Interviewer: How does the starting minibinder sit on its target, the ascorbate-specific PTS system EIIA component from Propionispira?

Target: MDEILFDEKNTRLQIEAESWEAAVEIGGELLVEQGCVEDSYINGMLQKVNKHRMDVVIADGIAIPHTRYEDGAFRVGVSLVTLKTPLSFAESEEKVKVVLCFSAMNIQDYWHMVSFALDLIEYDVLDQLAEAKTLEEVRSVMALC

Starting design: LKRRLRRIVREIILGLYERIFEAVVEYNPDNADDILFESGDALLVVAKRLSKLVDKIDEAAKQ

A model of the two together, with the target as the first chain:
């Protein structure tokens, strides 16, 4: 339940993704590179969204892709991907610019990540995160929470 | 108005989770992990629907 921090290792800003799958893959690869998950976790996230087993779009502007740790997670992790061009996730009509992938090893860490996403919605900072072009701007936005 | 309603949504979701957690631990501890992860994902669906309601209320208030 450590503070969530974004840096160059877990964040990609203002990217162009060809599809929502590509955006999830980019966010998942950040988790792999950090040693939080293995490649099978990315496929698990994609299948969860594609099969409509869970709707990862929790409000206009944000998706929180995640799956069970049994699909290939080793520790809690988070990645932030923001999109230059908003994308519709799966067959949802909601446009997403903020893609927050996470892994959680227990139910407490799961709810920590969910609560963090709900805070972003409550404090109305999603547009500011989506428009941030630098990590300094990201940190300034996070300080508002 | 909109931010206050979003705070209410957050309070509803976290409050429901706490009540579900208490019931699951008391009455079905052997399956608690699976139930709690599934309940969390189900509550995300509820959060999305409540967020849409907030948007509709906010739009109506602007006239």
């Amino acid at each position: 339940m450590d503070e969530i921090l974004f840096d160059e290792k877990n964040t990609r800003l203002q990217i162009e993704a060809e599809s929502w799958e590509a955006a999830v893959e980019i966010g998942g690869e950040l988790l792999v590179e950090q040693g939080c998950v293995e490649d099978s976790y990315i496929n698990g996230m994609l299948q969860k969204v594609n099969k409509h087993r869970m709707d990862v779009v929790i409000a206009d502007g944000i998706a929180i892709p995640h799956t069970r740790y049994e699909d290939g997670a080793f520790r809690v992790g988070v990645s932030l991907v923001t999109l230059k061009t908003p994308l519709s996730f799966a067959e949802s009509e909601e446009k997403v610019k903020v893609v927050l992938c996470f892994s959680a090893m227990n139910i407490q860490d799961y709810w920590h990540m969910v609560s963090f996403a709900l805070d972003l919605i409550e404090y109305d900072v999603l547009d500011q995160l989506a428009e941030a072009k630098t990590l300094e701007e990201v940190r300034s936005v996070m300080a508002l929470c | 108005l909109k931010r206050r309603l979003r705070r209410i949504v957050r309070e509803i979701i976290l409050g429901l989770y706490e009540r579900i957690f208490e019931a699951v631990v008391e009455y079905n501890p052997d399956n608690a992990d699976d139930i709690l992860f599934e309940s969390g994902d189900a509550l995300l669906v509820v959060a999305k629907r409540l967020s849409k309601l907030v948007d509709k209320i906010d739009e109506a208030a602007k006239q």

Designer: Every structure and binding effect here is computed, not measured. The 63-residue binder lays two helices against the target. On the first, I13, L14 and Y17 surround target W111, while R6, R7 and R10 pair with the target's acidic D124, E122 and D119. On the second, F37 lies against target R68, I107 and Y110, D41 meets target K48, H66 and Y110, and L44 covers target I58, I64 and V114.

Interviewer: With that as the reference, what does R6I/D34W/F37K do to the binder?

Designer: It brings a large predicted loss. No reliable placement emerges, so the new contacts are unknown. Removing salt bridges to target D124 and R68 and putting a positive lysine near R68 could all contribute.

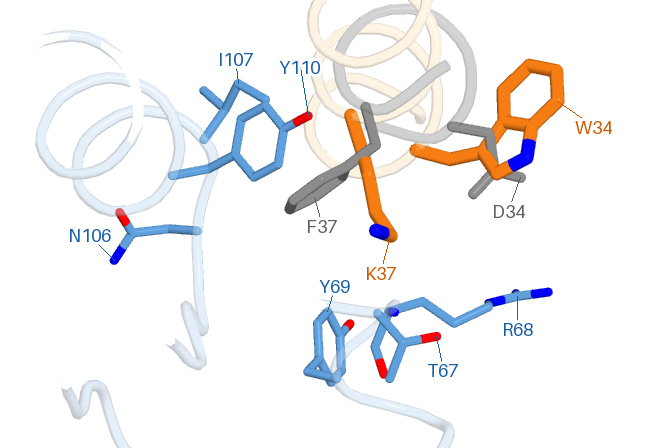
F37K and D34W near target R68, I107 and Y110, with old side chains gray, new ones orange and target residues blue. Only one of the repeated predictions is pictured each time, with dashes for its possible hydrogen bonds; the text counts only contacts that most of the models share.

Interviewer: And Y17M/F37Y/L53I?

Designer: That is computed to be unfavorable. Position 17 trades target I107 for V114, Y37 hydrogen-bonds to the target's N106 backbone, and position 53 stays off the interface. Binder I13 and L14 lose their packing against target W111, a possible cost that I can't assign to one mutation.

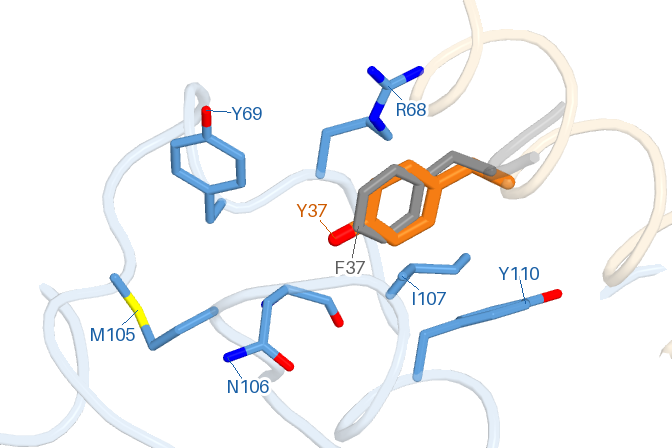
F37Y beside target R68, N106, I107 and Y110.

Interviewer: What about D41E alone?

Designer: It is predicted to be harmless, without improving on the reference. The longer acid keeps the salt bridge to target K48 and hydrogen bonds to H66 and Y110, so this site seems to accommodate either length.

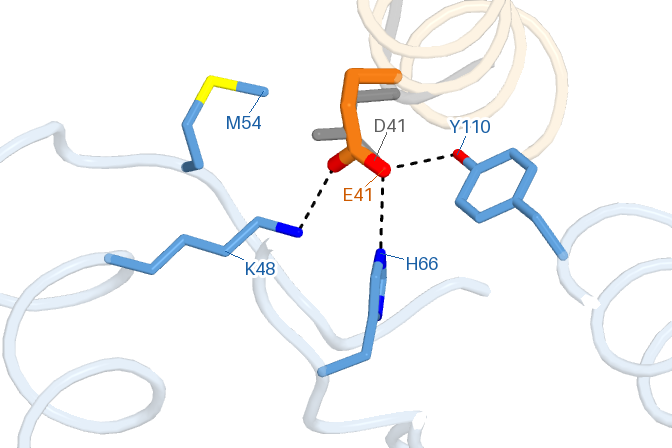
D41E among target K48, M54, H66 and Y110.

Interviewer: And Y17M by itself?

Designer: Its computed effect is neutral. Methionine keeps target W111 and exchanges I107 for Y110. Binder I13 and L14 again lose W111, so that change alone probably doesn't explain the Y17M/F37Y/L53I result.

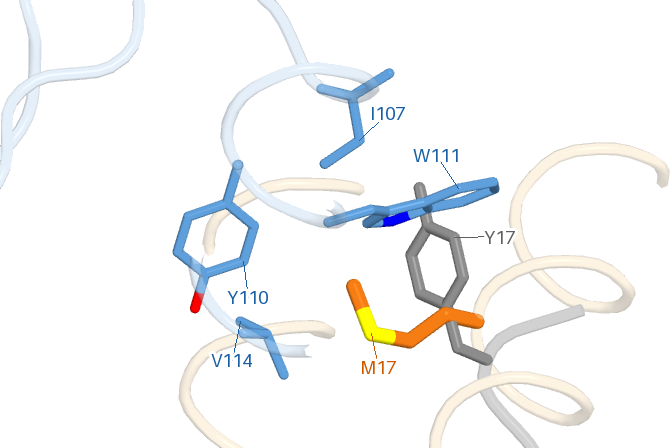
Y17M near target I107, Y110, W111 and V114.

Interviewer: How does D41N fare?

Designer: It is predicted to be harmful. Asparagine is similar in size but uncharged, and only grazes target M54 and Y110. The salt bridge and hydrogen bonds disappear, suggesting that this site needs a carboxylate.

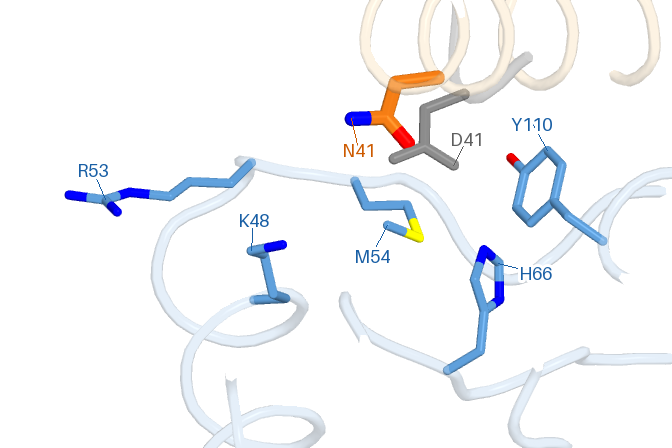
D41N with target K48, M54, H66 and Y110.

Interviewer: What happens with R3F/D34F/D41N?

Designer: There is a large predicted loss, and the binder's position becomes uncertain. Besides neutralizing position 41, this design replaces the arginine against target Y123 and the acid paired with target R68, which may compound the damage.

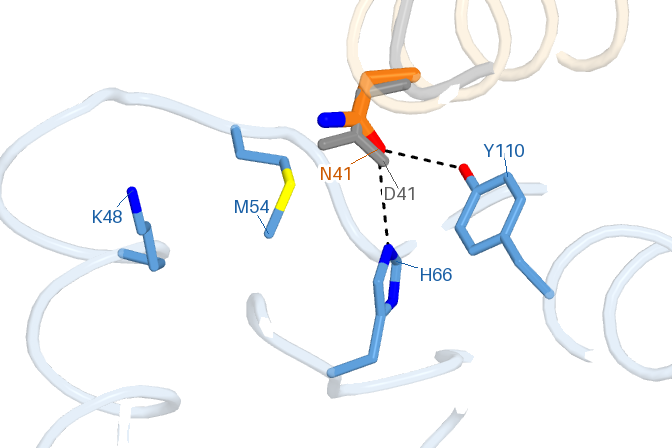
D41N and target K48, M54, H66 and Y110.

Interviewer: And L14D/F37Y?

Designer: A predicted gain makes this the reference. Y37 keeps an aromatic ring against target R68, I107 and Y110, while D14 only brushes target W111, where leucine packed. Binder K48 adds a hydrogen bond to the target's V57 backbone. That bond and F37Y both appear in an unfavorable design too, so the contacts don't settle the cause.

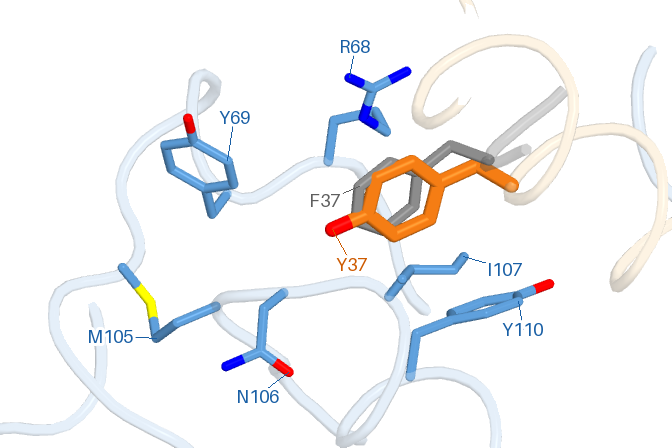
F37Y alongside target R68, I107 and Y110.

Interviewer: From there, what does R6K/Y17F/Y37W do?

Designer: It is computed to be about neutral, and the reference stays. K6 forms a salt bridge with target D124, F17 adds target I107, and W37 spreads onto target Y69 and A104. A broader footprint need not improve a design.

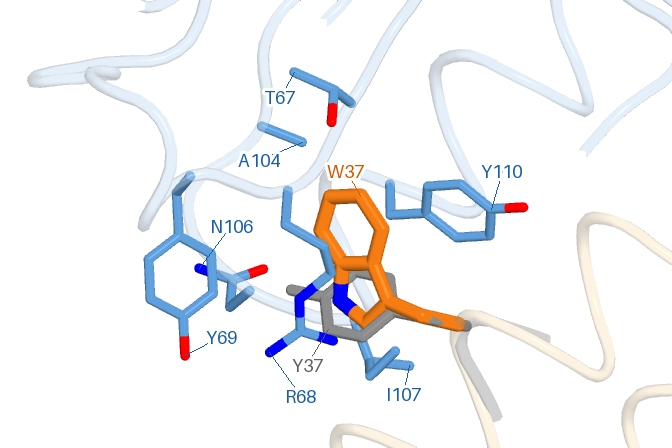
Y37W with target R68, Y69, A104, I107 and Y110.

Interviewer: What about I13F/Y17R/L43A?

Designer: That is predicted to be very harmful. Yet F13 packs more fully against target W111, V114 and L118, R17 hydrogen-bonds to target S115, and A43 still reaches W111. These contacts don't explain the result; disturbed packing between the binder's helices might.

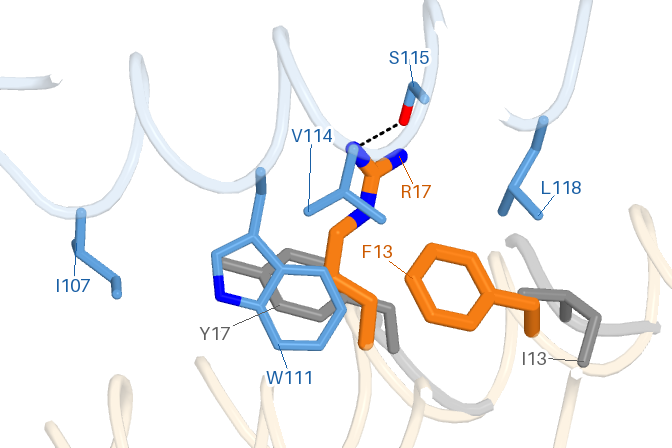
I13F and Y17R near target W111, V114, S115 and L118.

Interviewer: And L43S alone?

Designer: The predicted loss is large. Leucine on the second helix rests against target W111, whereas serine finds no lasting partner. Since the alanine design keeps that contact and also suffers, hydrophobic bulk here may matter beyond touching W111, perhaps by supporting the binder's fold.

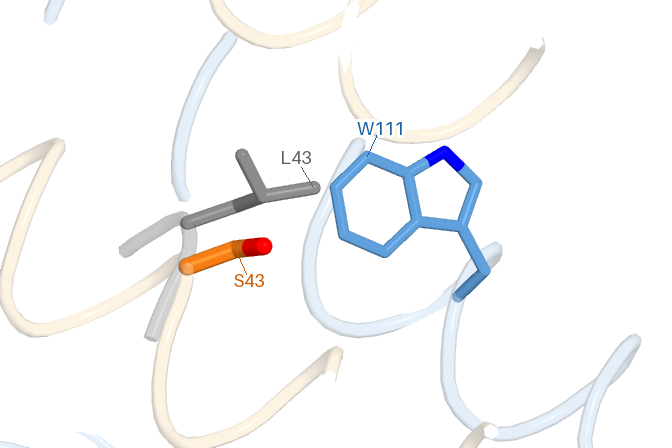
L43S beside target W111.

Interviewer: How does L36M/Y37T/D41F compare?

Designer: It is computed to be strongly unfavorable. M36 keeps target I107, but T37 gives up the ring's packing against target R68 and Y110. F41 touches target M54 and Y110 without the acid's polar bonds, and binder D34 loses its salt bridge. Several neighboring anchors probably weaken together.

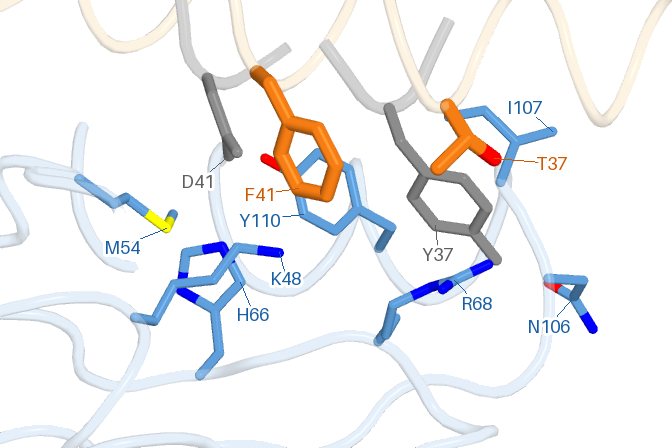
D41F and Y37T among target K48, M54, H66, R68, I107 and Y110.

Interviewer: What about V25E/N28A/D41E?

Designer: This is predicted to be helpful and becomes the reference. E41 retains the acid's network, binder Y37 gains a hydrogen bond to target K48, and binder E38 pairs with target R68, though binder L43 leaves target W111. Neither E25 on the first helix nor A28 in the loop steadily contacts the target. With D41E neutral in the starting design, the benefit may be indirect or depend on the combination.

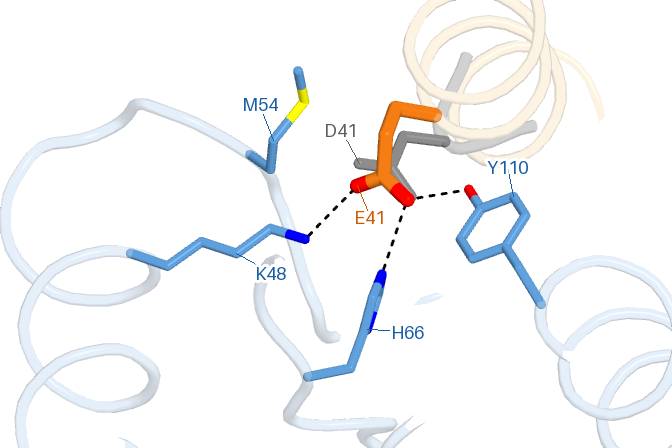
D41E facing target K48, M54, H66 and Y110.

Interviewer: And Y37W/E41D on that design?

Designer: The result is a predicted loss. Tryptophan covers more surface but lacks tyrosine's hydrogen bond to target K48, and binder E38 loses target R68. D41 keeps the acid's main bonds, so those other polar losses may matter, although neither mutation is isolated here.

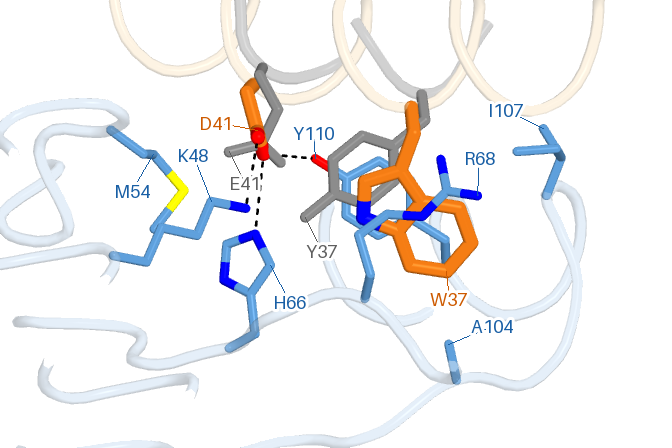
Y37W and E41D near target K48, H66, R68, I107 and Y110.

Interviewer: What does A47N do?

Designer: It is computed to be favorable and joins the reference. Alanine on the second helix hardly reaches target L118. Asparagine packs against it and hydrogen-bonds to the backbone of target I58, plausibly satisfying an available polar group in that loop.

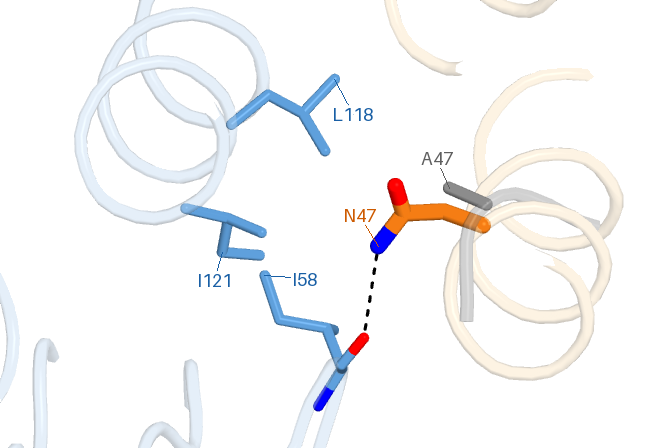
A47N with target I58, L118 and I121.

Interviewer: And L36W/Y37W/E41D?

Designer: That gives a large predicted loss. W36 touches target I107 just as leucine does, D41 keeps its polar bonds, and W37 again lacks the bond to target K48. Binder D33 also loses I107. Adjacent tryptophans may be too bulky here.

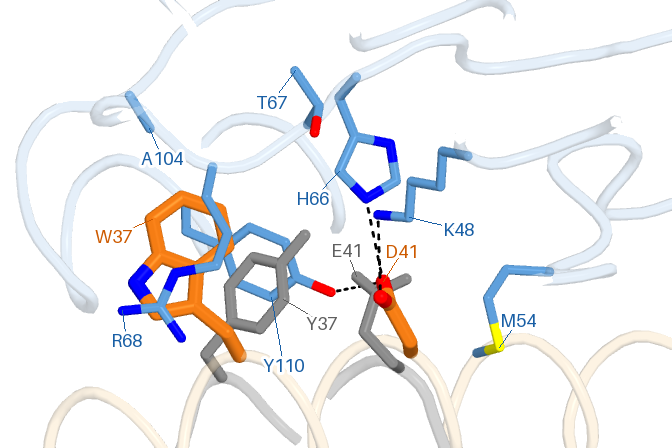
E41D and Y37W beside target K48, H66, T67, R68 and Y110.

Interviewer: How about R7H/R10D?

Designer: The pair is predicted to be very harmful. H7 gains a hydrogen bond to target E122, but R10's salt bridges to target D119 and E122 vanish, along with its bond to the S115 backbone. D10 puts negative charge beside E122, making the charge reversal the likelier cause.

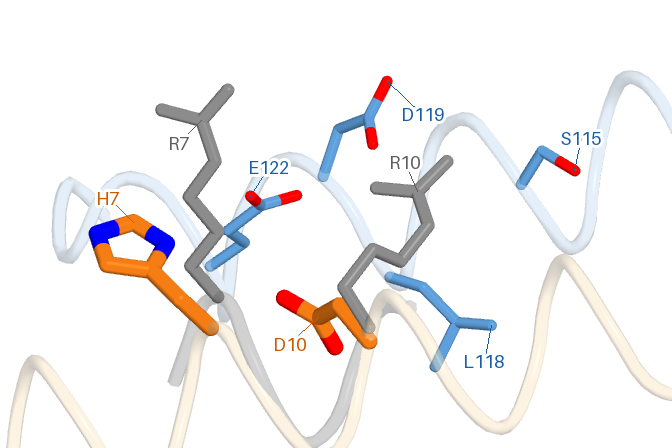
R10D and R7H near target S115, L118, D119 and E122.

Interviewer: What happens with S51M?

Designer: The prediction is essentially unchanged, so the reference stands. Methionine packs against target I121, which serine only skims, but binder N47 loses its bond to target I58. The effects may cancel.

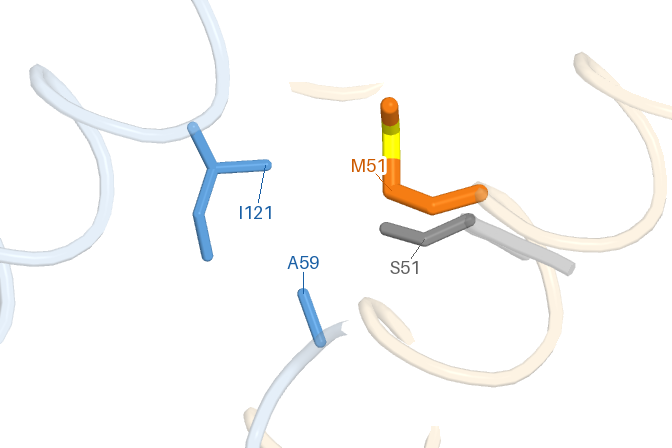
S51M beside target A59 and I121.

Interviewer: And I13T/E41I?

Designer: It is computed to be strongly unfavorable. T13 retains little of isoleucine's contact with target W111. I41 keeps only target M54, forfeiting the bonds to target K48, H66 and Y110. That fits the other designs lacking this acid, though I13T may contribute.

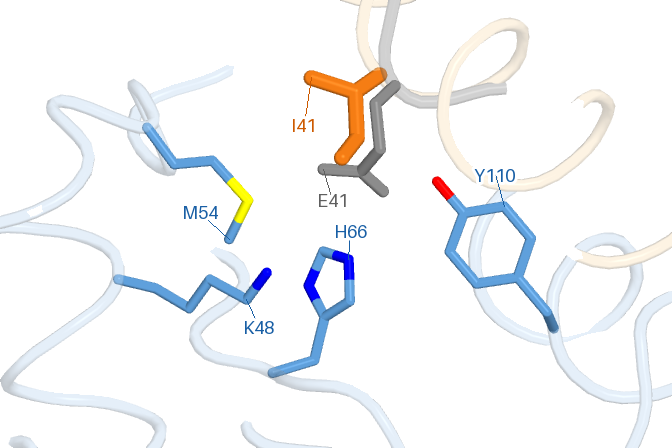
E41I among target K48, M54, H66 and Y110.

Interviewer: Which design comes out best overall?

Designer: The one carrying L14D/V25E/N28A/F37Y/D41E/A47N, a large predicted gain over the start, with a confidently modelled interface.

Its sequence is: LKRRLRRIVREIIDGLYERIFEAVEEYAPDNADDILYESGEALLVVNKRLSKLVDKIDEAAKQ

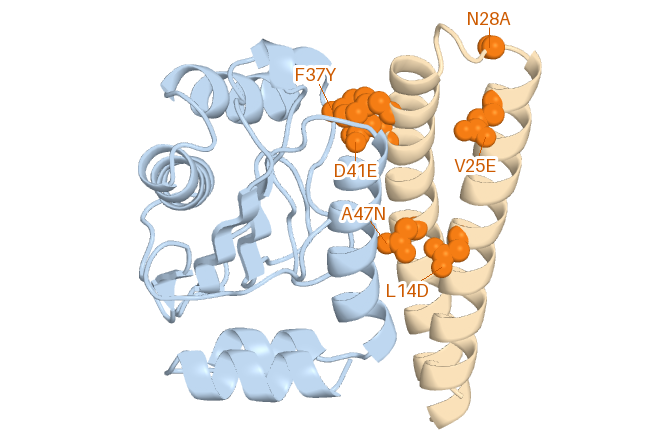
The final complex, with the target pale blue, the binder pale orange and side chains that differ from the start as orange spheres.

Interviewer: So what does this target want from a binder?

Designer: The predictions favor an acid at binder position 41, facing target K48, H66 and Y110, and an aromatic ring at 37 against target R68 and Y110. Glutamate and tyrosine fill those places in the best design. They also favor asparagine at 47 to reach the target's I58 backbone, leucine at 43, and probably arginine at 10 against target D119 and E122.

Around these, binder I13 and Y17 cover target W111, L44 occupies a hydrophobic patch, D34 pairs with target R68, and binder K48 and K52 meet the target's acidic loop residues, though their individual importance is less established.

The predictions argue against removing the charge at 41 or putting a small polar residue at 43. On evidence from combined mutations only, they also disfavor an acid at 10, a nonaromatic residue at 37, and tryptophans at both 36 and 37.